# Nanobody design against a Methanohalophilus amino-acid N-acetyltransferase

A leucine at the end of a helix, flanked by hydrophobic strand and loop residues and an aspartate, marked this site on the Methanohalophilus amino-acid N-acetyltransferase.

Target sequence: MHLTQDITICQAAPDDRATIDSLLSTYFLDGEDLDTGDFLLARVDDKIVGTVAFVRDNIEELHSVAVHPSFRKKGIGALLVSSALDLSLSSAVYARTTATSFFRKSGFIEVILPSREELWDDCAYCEYLENCSQHVMVWRRE

Starting nanobody: QVQLVETGGGLVQPGGSLRLSCTASGFTLGDYNPTWYRQAPGKQRELVAVISVRAGLTNYTDSVRGRFTISRDNTKNMVYLQMNSLKPEDTAVYYCNVRYLDSWGQGTQVTVSS

Backbone model:
Amino acid sequence: MHLTQDITICQAAPDDRATIDSLLSTYFLDGEDLDTGDFLLARVDDKIVGTVAFVRDNIEELHSVAVHPSFRKKGIGALLVSSALDLSLSSAVYARTTATSFFRKSGFIEVILPSREELWDDCAYCEYLENCSQHVMVWRRE
Amino acid sequence: QVQLVETGGGLVQPGGSLRLSCTASGFTLGDYNPTWYRQAPGKQRELVAVISVRAGLTNYTDSVRGRFTISRDNTKNMVYLQMNSLKPEDTAVYYCNVRYLDSWGQGTQVTVSS
């Protein structure tokens, strides 16, 4: 039916936080410990249709990739991820995810880490550490 | 042939400012994500700032965020690094480059000392 949609990627502004939280909650994701400034947004006609959190501390990590249900299957998630990777200043970017096929298409490779708690404090205190359903994926700067 | 030329370095007192420039030839910077690197004596080269091919998206390492600004001029095939509030720990040779390029310029020396 429709012509091509122009998708723009931008940095989240403080006023975007409520919309980000609403989008995350659709997928039962919690961004409460993430700064609004860590989010990149995908917009179509000024509507926020997707987001990714890109934490840029000692370990660069992608969190909370969420795409509005009505805008899925249009490459928005992949565009968000690639846009975040364009900003990487590390040799590696990590993701802890159950969506391994999605991240693999974005150039991530699954890895087995002997001690996740050495990289992530939340894993150090997680009661499910030994049976965690999330996979560690890594994108490496070549 | 691919070439990267960094200019604008110098000796400056703490709190001072410098503007670095990077000119690329043999390829188009606008097709990539130009990145400033720096290497202090005895240390490995580290990434400092990146500007994405997507307009308006930049990132900085924590030690320079708020003090350094990366920018580009695609019509001149150039990228810049505005460095304000310089500190002695910013002393390094600064390089520009893009991902996948194995060729480096000579860099430009920045020295911050009282």

Numbering runs sequentially along each chain, without an antibody scheme, and all mutations were in the binder. That leucine, target Leu87, initially lay against binder Val50, Leu57 and Asn59 in CDR2, while binder Asn33 in CDR1 hydrogen-bonded to target Asp86. Every structure and binding outcome here came from computation, not experiment.

## Round 1: T58L and R99V

Binder Thr58 (CDR2) grazed target Arg56 and Leu87, and binder Arg99 (CDR3) grazed target Trp139 and Glu142. Under this variant, the predicted interaction was strongly disfavoured. No reliable pose emerged to show which mutation mattered, and the starting design remained the running best.

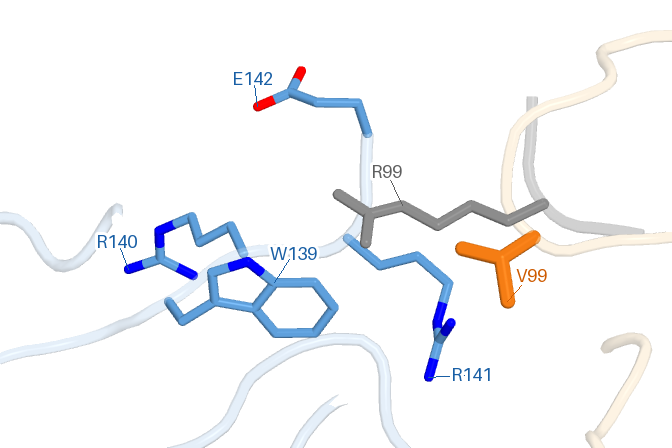
R99V near target Trp139, Arg141 and Glu142, with the old side chain gray, the new one orange and target residues blue. Each close-up shows one of several predicted models, with close polar atoms joined by dashes; some don't hold up in repeat predictions, and the text doesn't count them.

## Round 2: S52N and Y100Q

Binder Ser52 (CDR2) brushed target Asp86 and Leu87, while binder Tyr100 (CDR3) had no steady contact. Following these mutations, the modelled complex was less stable. Its geometry was too uncertain to interpret, and both were dropped.

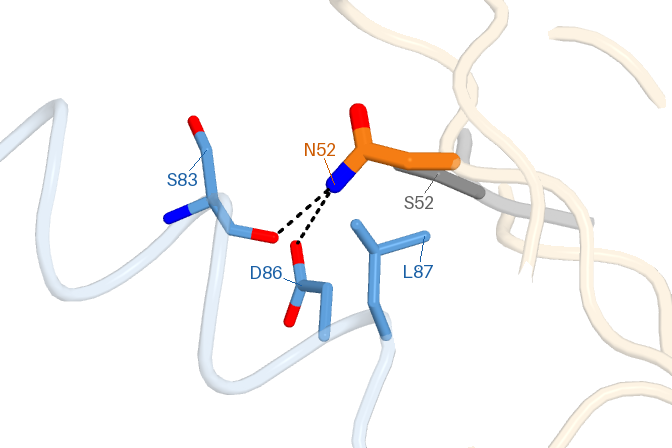
S52N beside target Ser83, Asp86 and Leu87.

## Round 3: P34L, V53S and A55Y

Binder Pro34 (CDR1), Val53 and Ala55 (both CDR2) had no consistent target contact. With these mutations included, the nanobody was predicted to outbind the running best, and it took that place.

Binder Tyr55 hydrogen-bonded to the target's Ile7 backbone and lay against its Thr8, Ile9 and Leu79. Binder Leu57 gained target Leu40, while binder Arg54 lost its packing on target Ile9 and its hydrogen bond to Ser83. The tyrosine plausibly helped by covering a strand beyond alanine's reach, although the other two mutations could have contributed without touching the target.

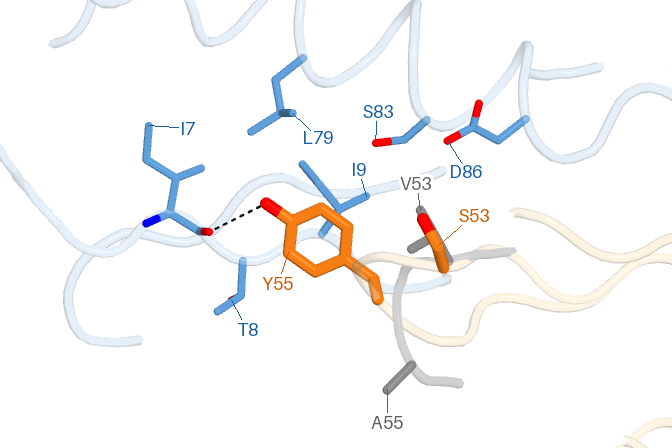
A55Y and V53S with target Ile7, Thr8, Ile9 and Leu79.

## Round 4: T35R and R54S

Binder Thr35 (CDR1) only just reached target Leu89, as binder Arg54 (CDR2) did target Leu79. In summary, the pair was a neutral change in predicted binding, and was not kept. Binder Ser54 made no steady contact. Binder Arg35 hydrogen-bonded to the target backbone at Asp86 and Ser88 but pressed against target Arg141, so repulsion may have offset the new bonds.

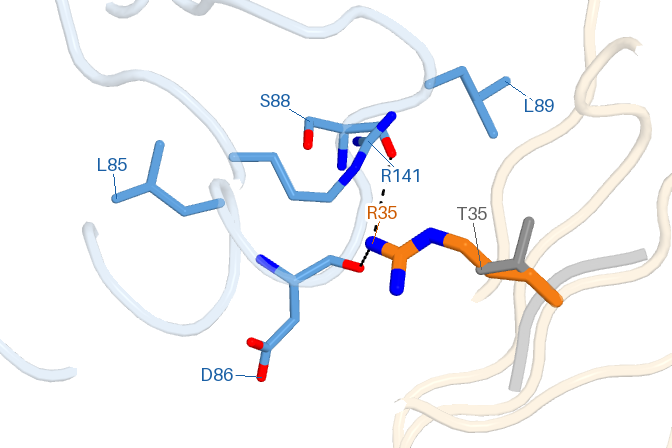
T35R among target Asp86, Ser88, Leu89 and Arg141.

## Round 5: T28A

Binder Thr28 (CDR1) had no regular partner on the target. Under T28A, the computed interaction was essentially unaffected. Alanine found no partner either, which probably explained the result, and the running best stood.

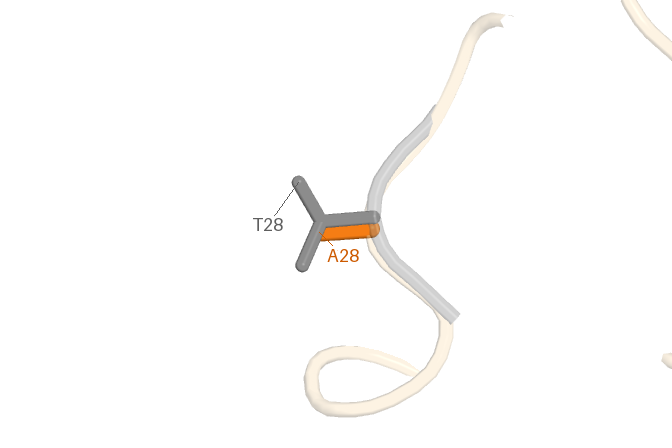
T28A, with no target residue close enough to draw.

## Round 6: Y55L and L57M

Binder Tyr55 contacted target Ile7 through Ile9 and Leu79, while binder Leu57 nestled among target Ile9, Cys10, Leu40 and Leu87. Following both mutations, the complex was predicted to be far less stable, and they were discarded. No dependable pose was found. Hydrophobicity alone seemed insufficient, so shape or the tyrosine's hydrogen bond may have mattered.

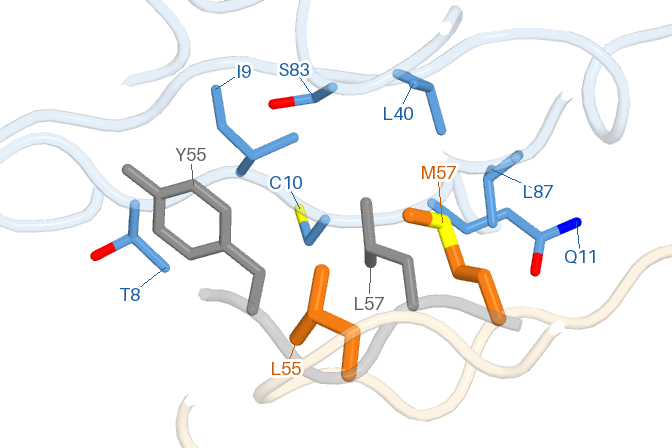
L57M and Y55L with target Ile9, Cys10, Leu40 and Leu87.

## Round 7: D31L, S53V and Y55A

Binder Asp31 (CDR1) and Ser53 lacked steady contacts, whereas Tyr55 lay along the target's Ile7 to Ile9 stretch. With this trio included, the binder was expected to underperform the running best badly, and it was set aside. It could not be placed reliably. Losing the ring was a likely cause, though not an isolated one.

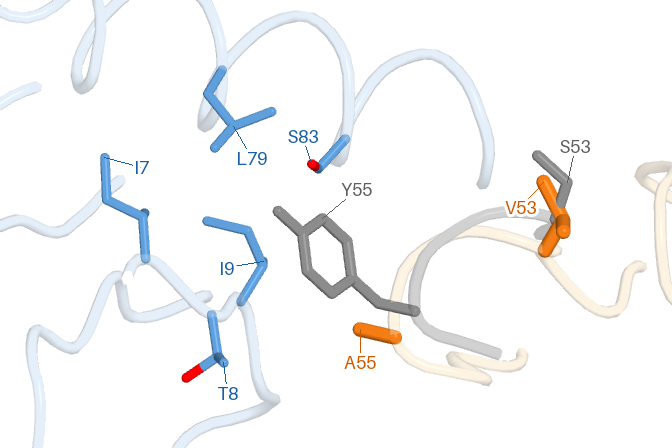
Y55A and S53V near target Ile7, Thr8, Ile9 and Leu79.

## Round 8: Y55Q and L57K

Binder Tyr55 and Leu57 together covered the patch around target Ile9. The predicted verdict on this pair was a large setback, and neither was retained. There was no trustworthy pose, but a polar amide and a charged amine presumably suited this greasy surface poorly.

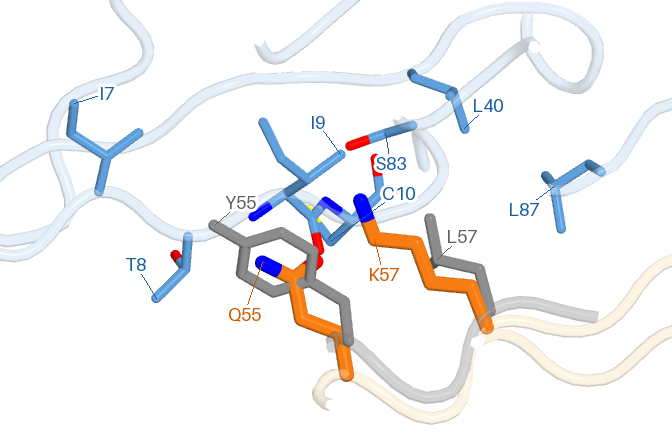
L57K and Y55Q, laid onto the earlier design's pose, with target Ile7, Ile9, Leu40 and Leu87.

## Round 9: T28A and G56N

Neither binder Thr28 nor Gly56 (CDR2) touched the target consistently. Under this variant, the modelled interaction was favoured, giving a new running best. The replacements made no steady contacts to explain the gain. Since T28A alone had been neutral, G56N was the likelier contributor, perhaps by shaping the loop between binder Tyr55 and Leu57.

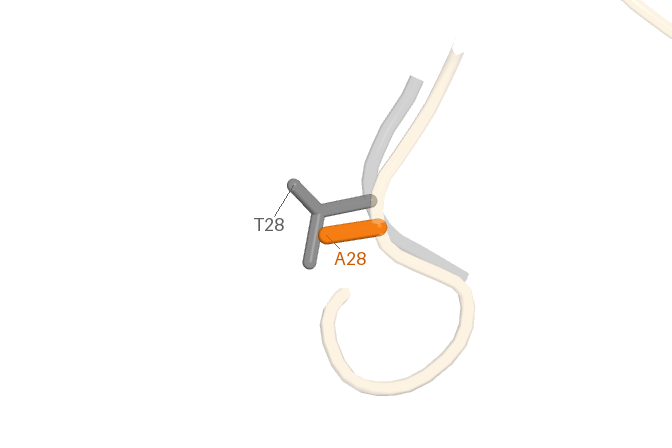
T28A, with no target residue within drawing range.

## Round 10: Y100G

Binder Tyr100 had no lasting hold on the target. Following Y100G, the computed complex was more stable, and the mutation was carried forward. Glycine made no steady contact itself, but neighbouring Arg99 gained a hydrogen bond to the target's Ser88 backbone, while binder Val50 lost target Leu89. A smaller, more flexible residue may have let CDR3 position its arginine better.

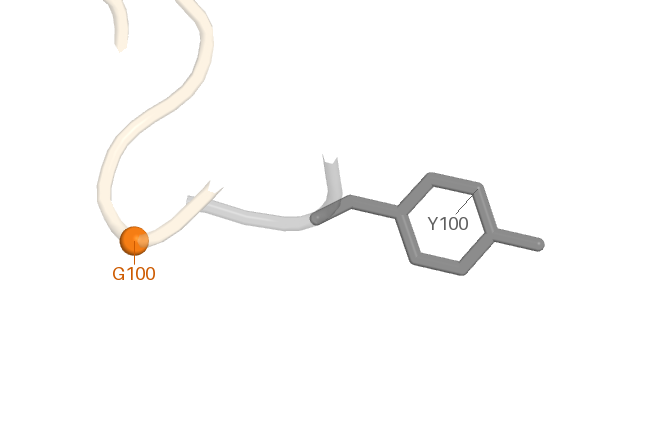
Y100G, with the earlier binder laid onto the variant's pose and no target residue near enough to show.

## Round 11: D31L, Y55A and G100Y

Binder Asp31 and Gly100 had no steady partners, while Tyr55 bonded to target Ile7 and covered Thr8 and Ile9. With these mutations included, the binder was predicted to fall far short of the running best, which stayed. No credible pose resulted. Reversing the helpful Y100G and removing the ring at position 55 may both have cost it.

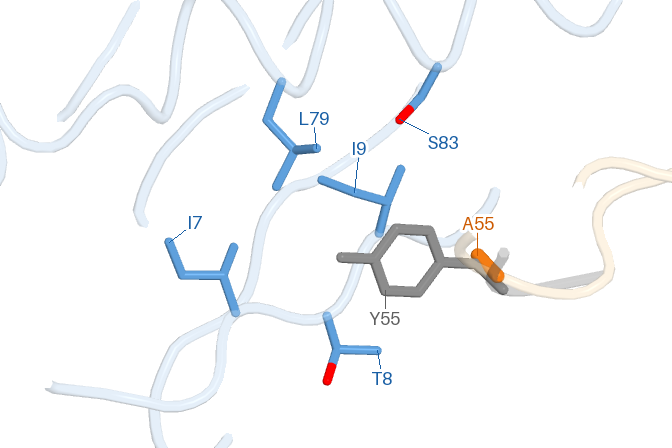
Y55A facing target Ile7, Thr8 and Ile9.

## Round 12: R99E

Binder Arg99 hydrogen-bonded to the target backbone at Asp86 and Ser88 and rested against target Arg141 despite their like charges. In summary, R99E was a predicted setback and was rejected. Binder Val50 regained target Leu89, but the glutamate lost the arginine's bonds and sat near the negative target Asp86. Donating hydrogen bonds here apparently mattered more than complementing the charge of target Arg141.

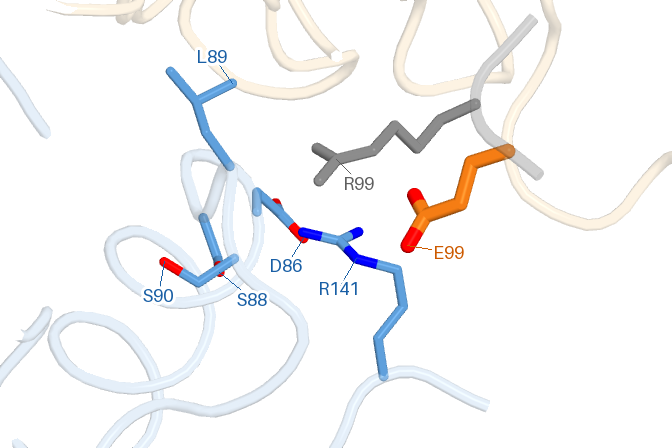
R99E with target Asp86, Ser88 and Arg141.

## Round 13: Y55F and N59F

Binder Tyr55 bonded to the target's Ile7 backbone. Binder Asn59 hydrogen-bonded to target Arg56 and the Leu87 backbone, and lay against Leu87 and Leu89. Under this variant, the predicted interaction was heavily disfavoured, leaving the running best unchanged.

Binder Phe55 covered target Thr8, Ile9 and Leu79, while binder Phe59 met only target Arg56. Phenylalanine has no polar group, so the lost hydrogen bonds were a plausible cause, though neither position was tested alone.

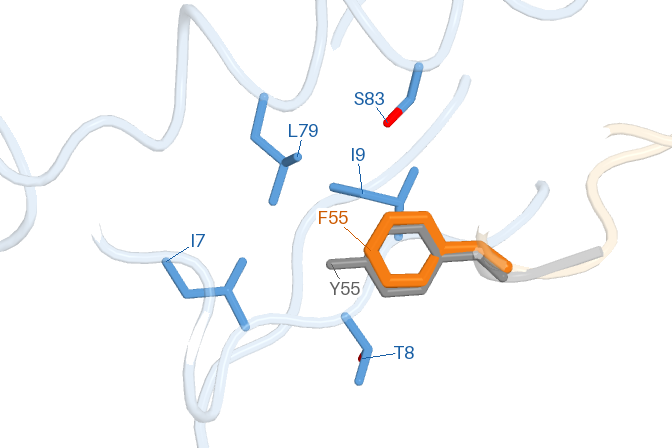
Y55F against target Ile7, Thr8, Ile9 and Leu79.

## Round 14: V50M and R99W

Binder Val50 sat against target Leu87, and binder Arg99 engaged target Asp86, Ser88 and Arg141. Following these mutations, the modelled complex was much less stable, so neither was adopted. Binder Met50 added target Leu89, and binder Asn59 gained a hydrogen bond to target Glu60, but binder Trp99 kept only the contact with target Arg141. As with R99E, losing the backbone bonds probably hurt, although methionine may have shared the blame.

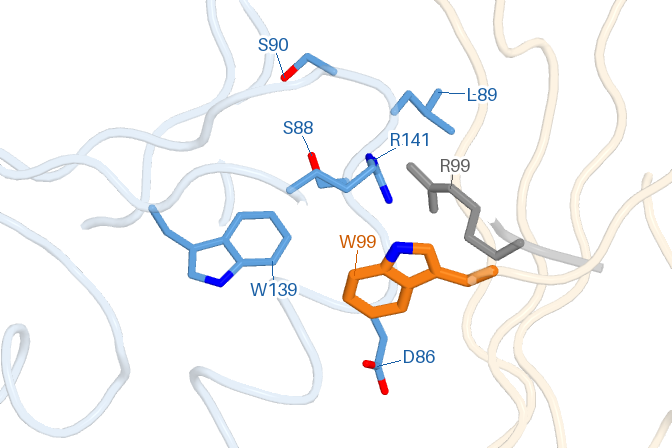
R99W near target Asp86, Ser88, Trp139 and Arg141.

## Round 15: Y55F, L57D and N59R

Binder Tyr55, Leu57 and Asn59 spanned the site from target Ile7 across Leu87 to Arg56. With all three replaced, the binder was expected to trail the running best by a wide margin, and it was dropped. Its placement was unresolved. Burying aspartate among hydrophobic residues and bringing arginine towards target Arg56 were both possible penalties.

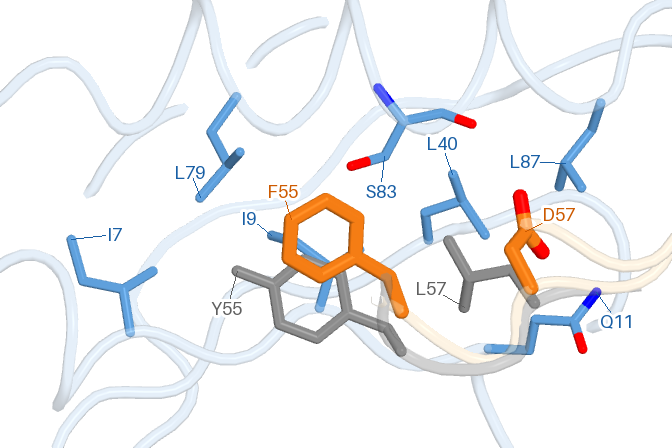
Y55F and L57D, overlaid on the earlier design's pose, with target Ile7, Ile9, Leu40 and Leu87.

## Round 16: G30F, Y55A and L57M

Binder Gly30 (CDR1) had no steady contact, while Tyr55 and Leu57 flanked target Ile9. Overall, the trio was a major setback in computed binding and was not kept.

Binder Phe30 found no partner, Ala55 reached only target Ile9, and binder Met57 exchanged target Ile9 for Gln11. Binder Thr58 lost its backbone hydrogen bond to target Gln11, and binder Arg99 left target Ser88 and Arg141 for a salt bridge with Asp86. That bridge and new packing of binder Val50 and Thr61 on target Leu89 apparently could not make up for the losses.

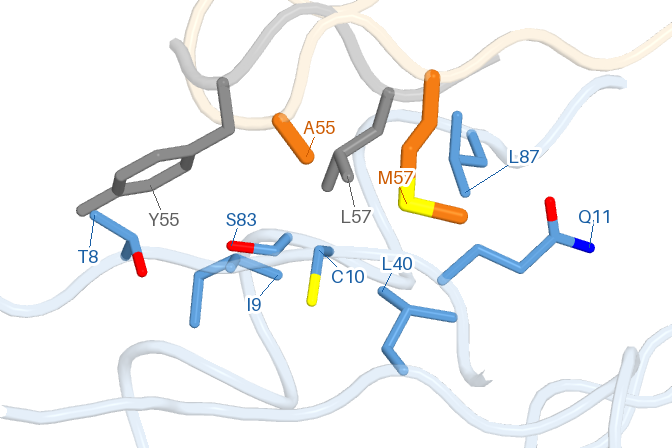
L57M and Y55A with target Ile9, Cys10, Gln11, Leu40 and Leu87.

## Round 17: S52N, L57I and N59D

Binder Ser52 skimmed target Asp86 and Leu87, binder Leu57 filled the hydrophobic patch, and binder Asn59 bonded to target Arg56 and Leu87. Under this variant, the predicted interaction was strongly disfavoured, and the running best held. Without a reliable pose, contacts could not explain why, though S52N had also featured in round 2's setback.

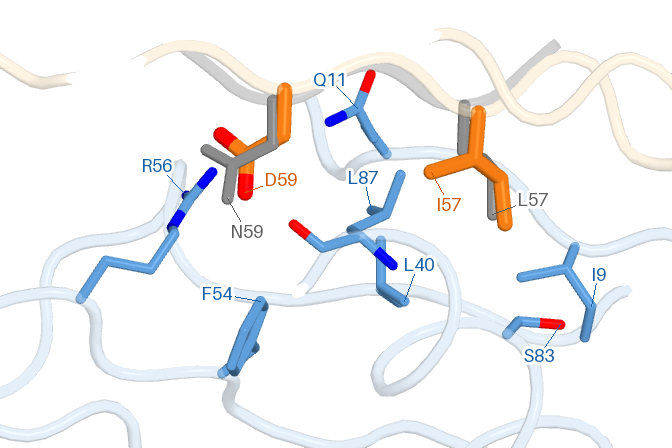
N59D and L57I, superimposed on the earlier design's pose, with target Ile9, Leu40, Arg56 and Leu87.

## The best design and what the predictions favoured

The round 10 design was the overall best, with a confidently modelled interface and far better predicted binding than the start. It carried T28A, P34L, V53S, A55Y, G56N and Y100G.

Final nanobody: QVQLVETGGGLVQPGGSLRLSCTASGFALGDYNLTWYRQAPGKQRELVAVISSRYNLTNYTDSVRGRFTISRDNTKNMVYLQMNSLKPEDTAVYYCNVRGLDSWGQGTQVTVSS

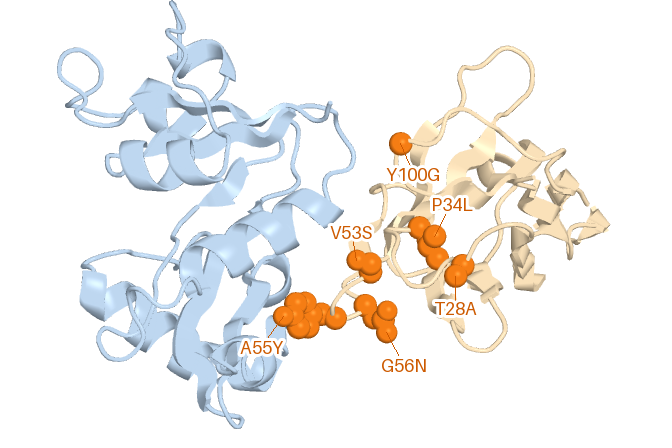
The whole final complex, with the target pale blue, the binder pale orange and side chains that differ from the start as orange spheres.

The predictions favoured a CDR2 that combined hydrophobic packing with hydrogen bonds. Binder Tyr55 offered a ring to target Thr8 and Ile9 and a hydrogen bond to the Ile7 backbone. Binder Leu57 fitted among target Ile9, Cys10, Leu40 and Leu87, and binder Asn59 supplied a small, neutral amide beside target Arg56 and Leu87. In CDR3, they favoured arginine at 99, bonding to the target's Asp86 and Ser88 backbone, with glycine next to it. Binder Asn33, Leu47, Val50 and Thr58 added contacts with target Asp86, Leu89, Leu87 and Gln11, respectively.

The predictions argued against an acid at binder position 99, and against trading hydrogen bonds to the target backbone for hydrophobic bulk. Every variant that replaced binder Tyr55, Leu57 or Asn59 fared far worse, even with similar side chains, although each carried several mutations, so the individual costs remained uncertain.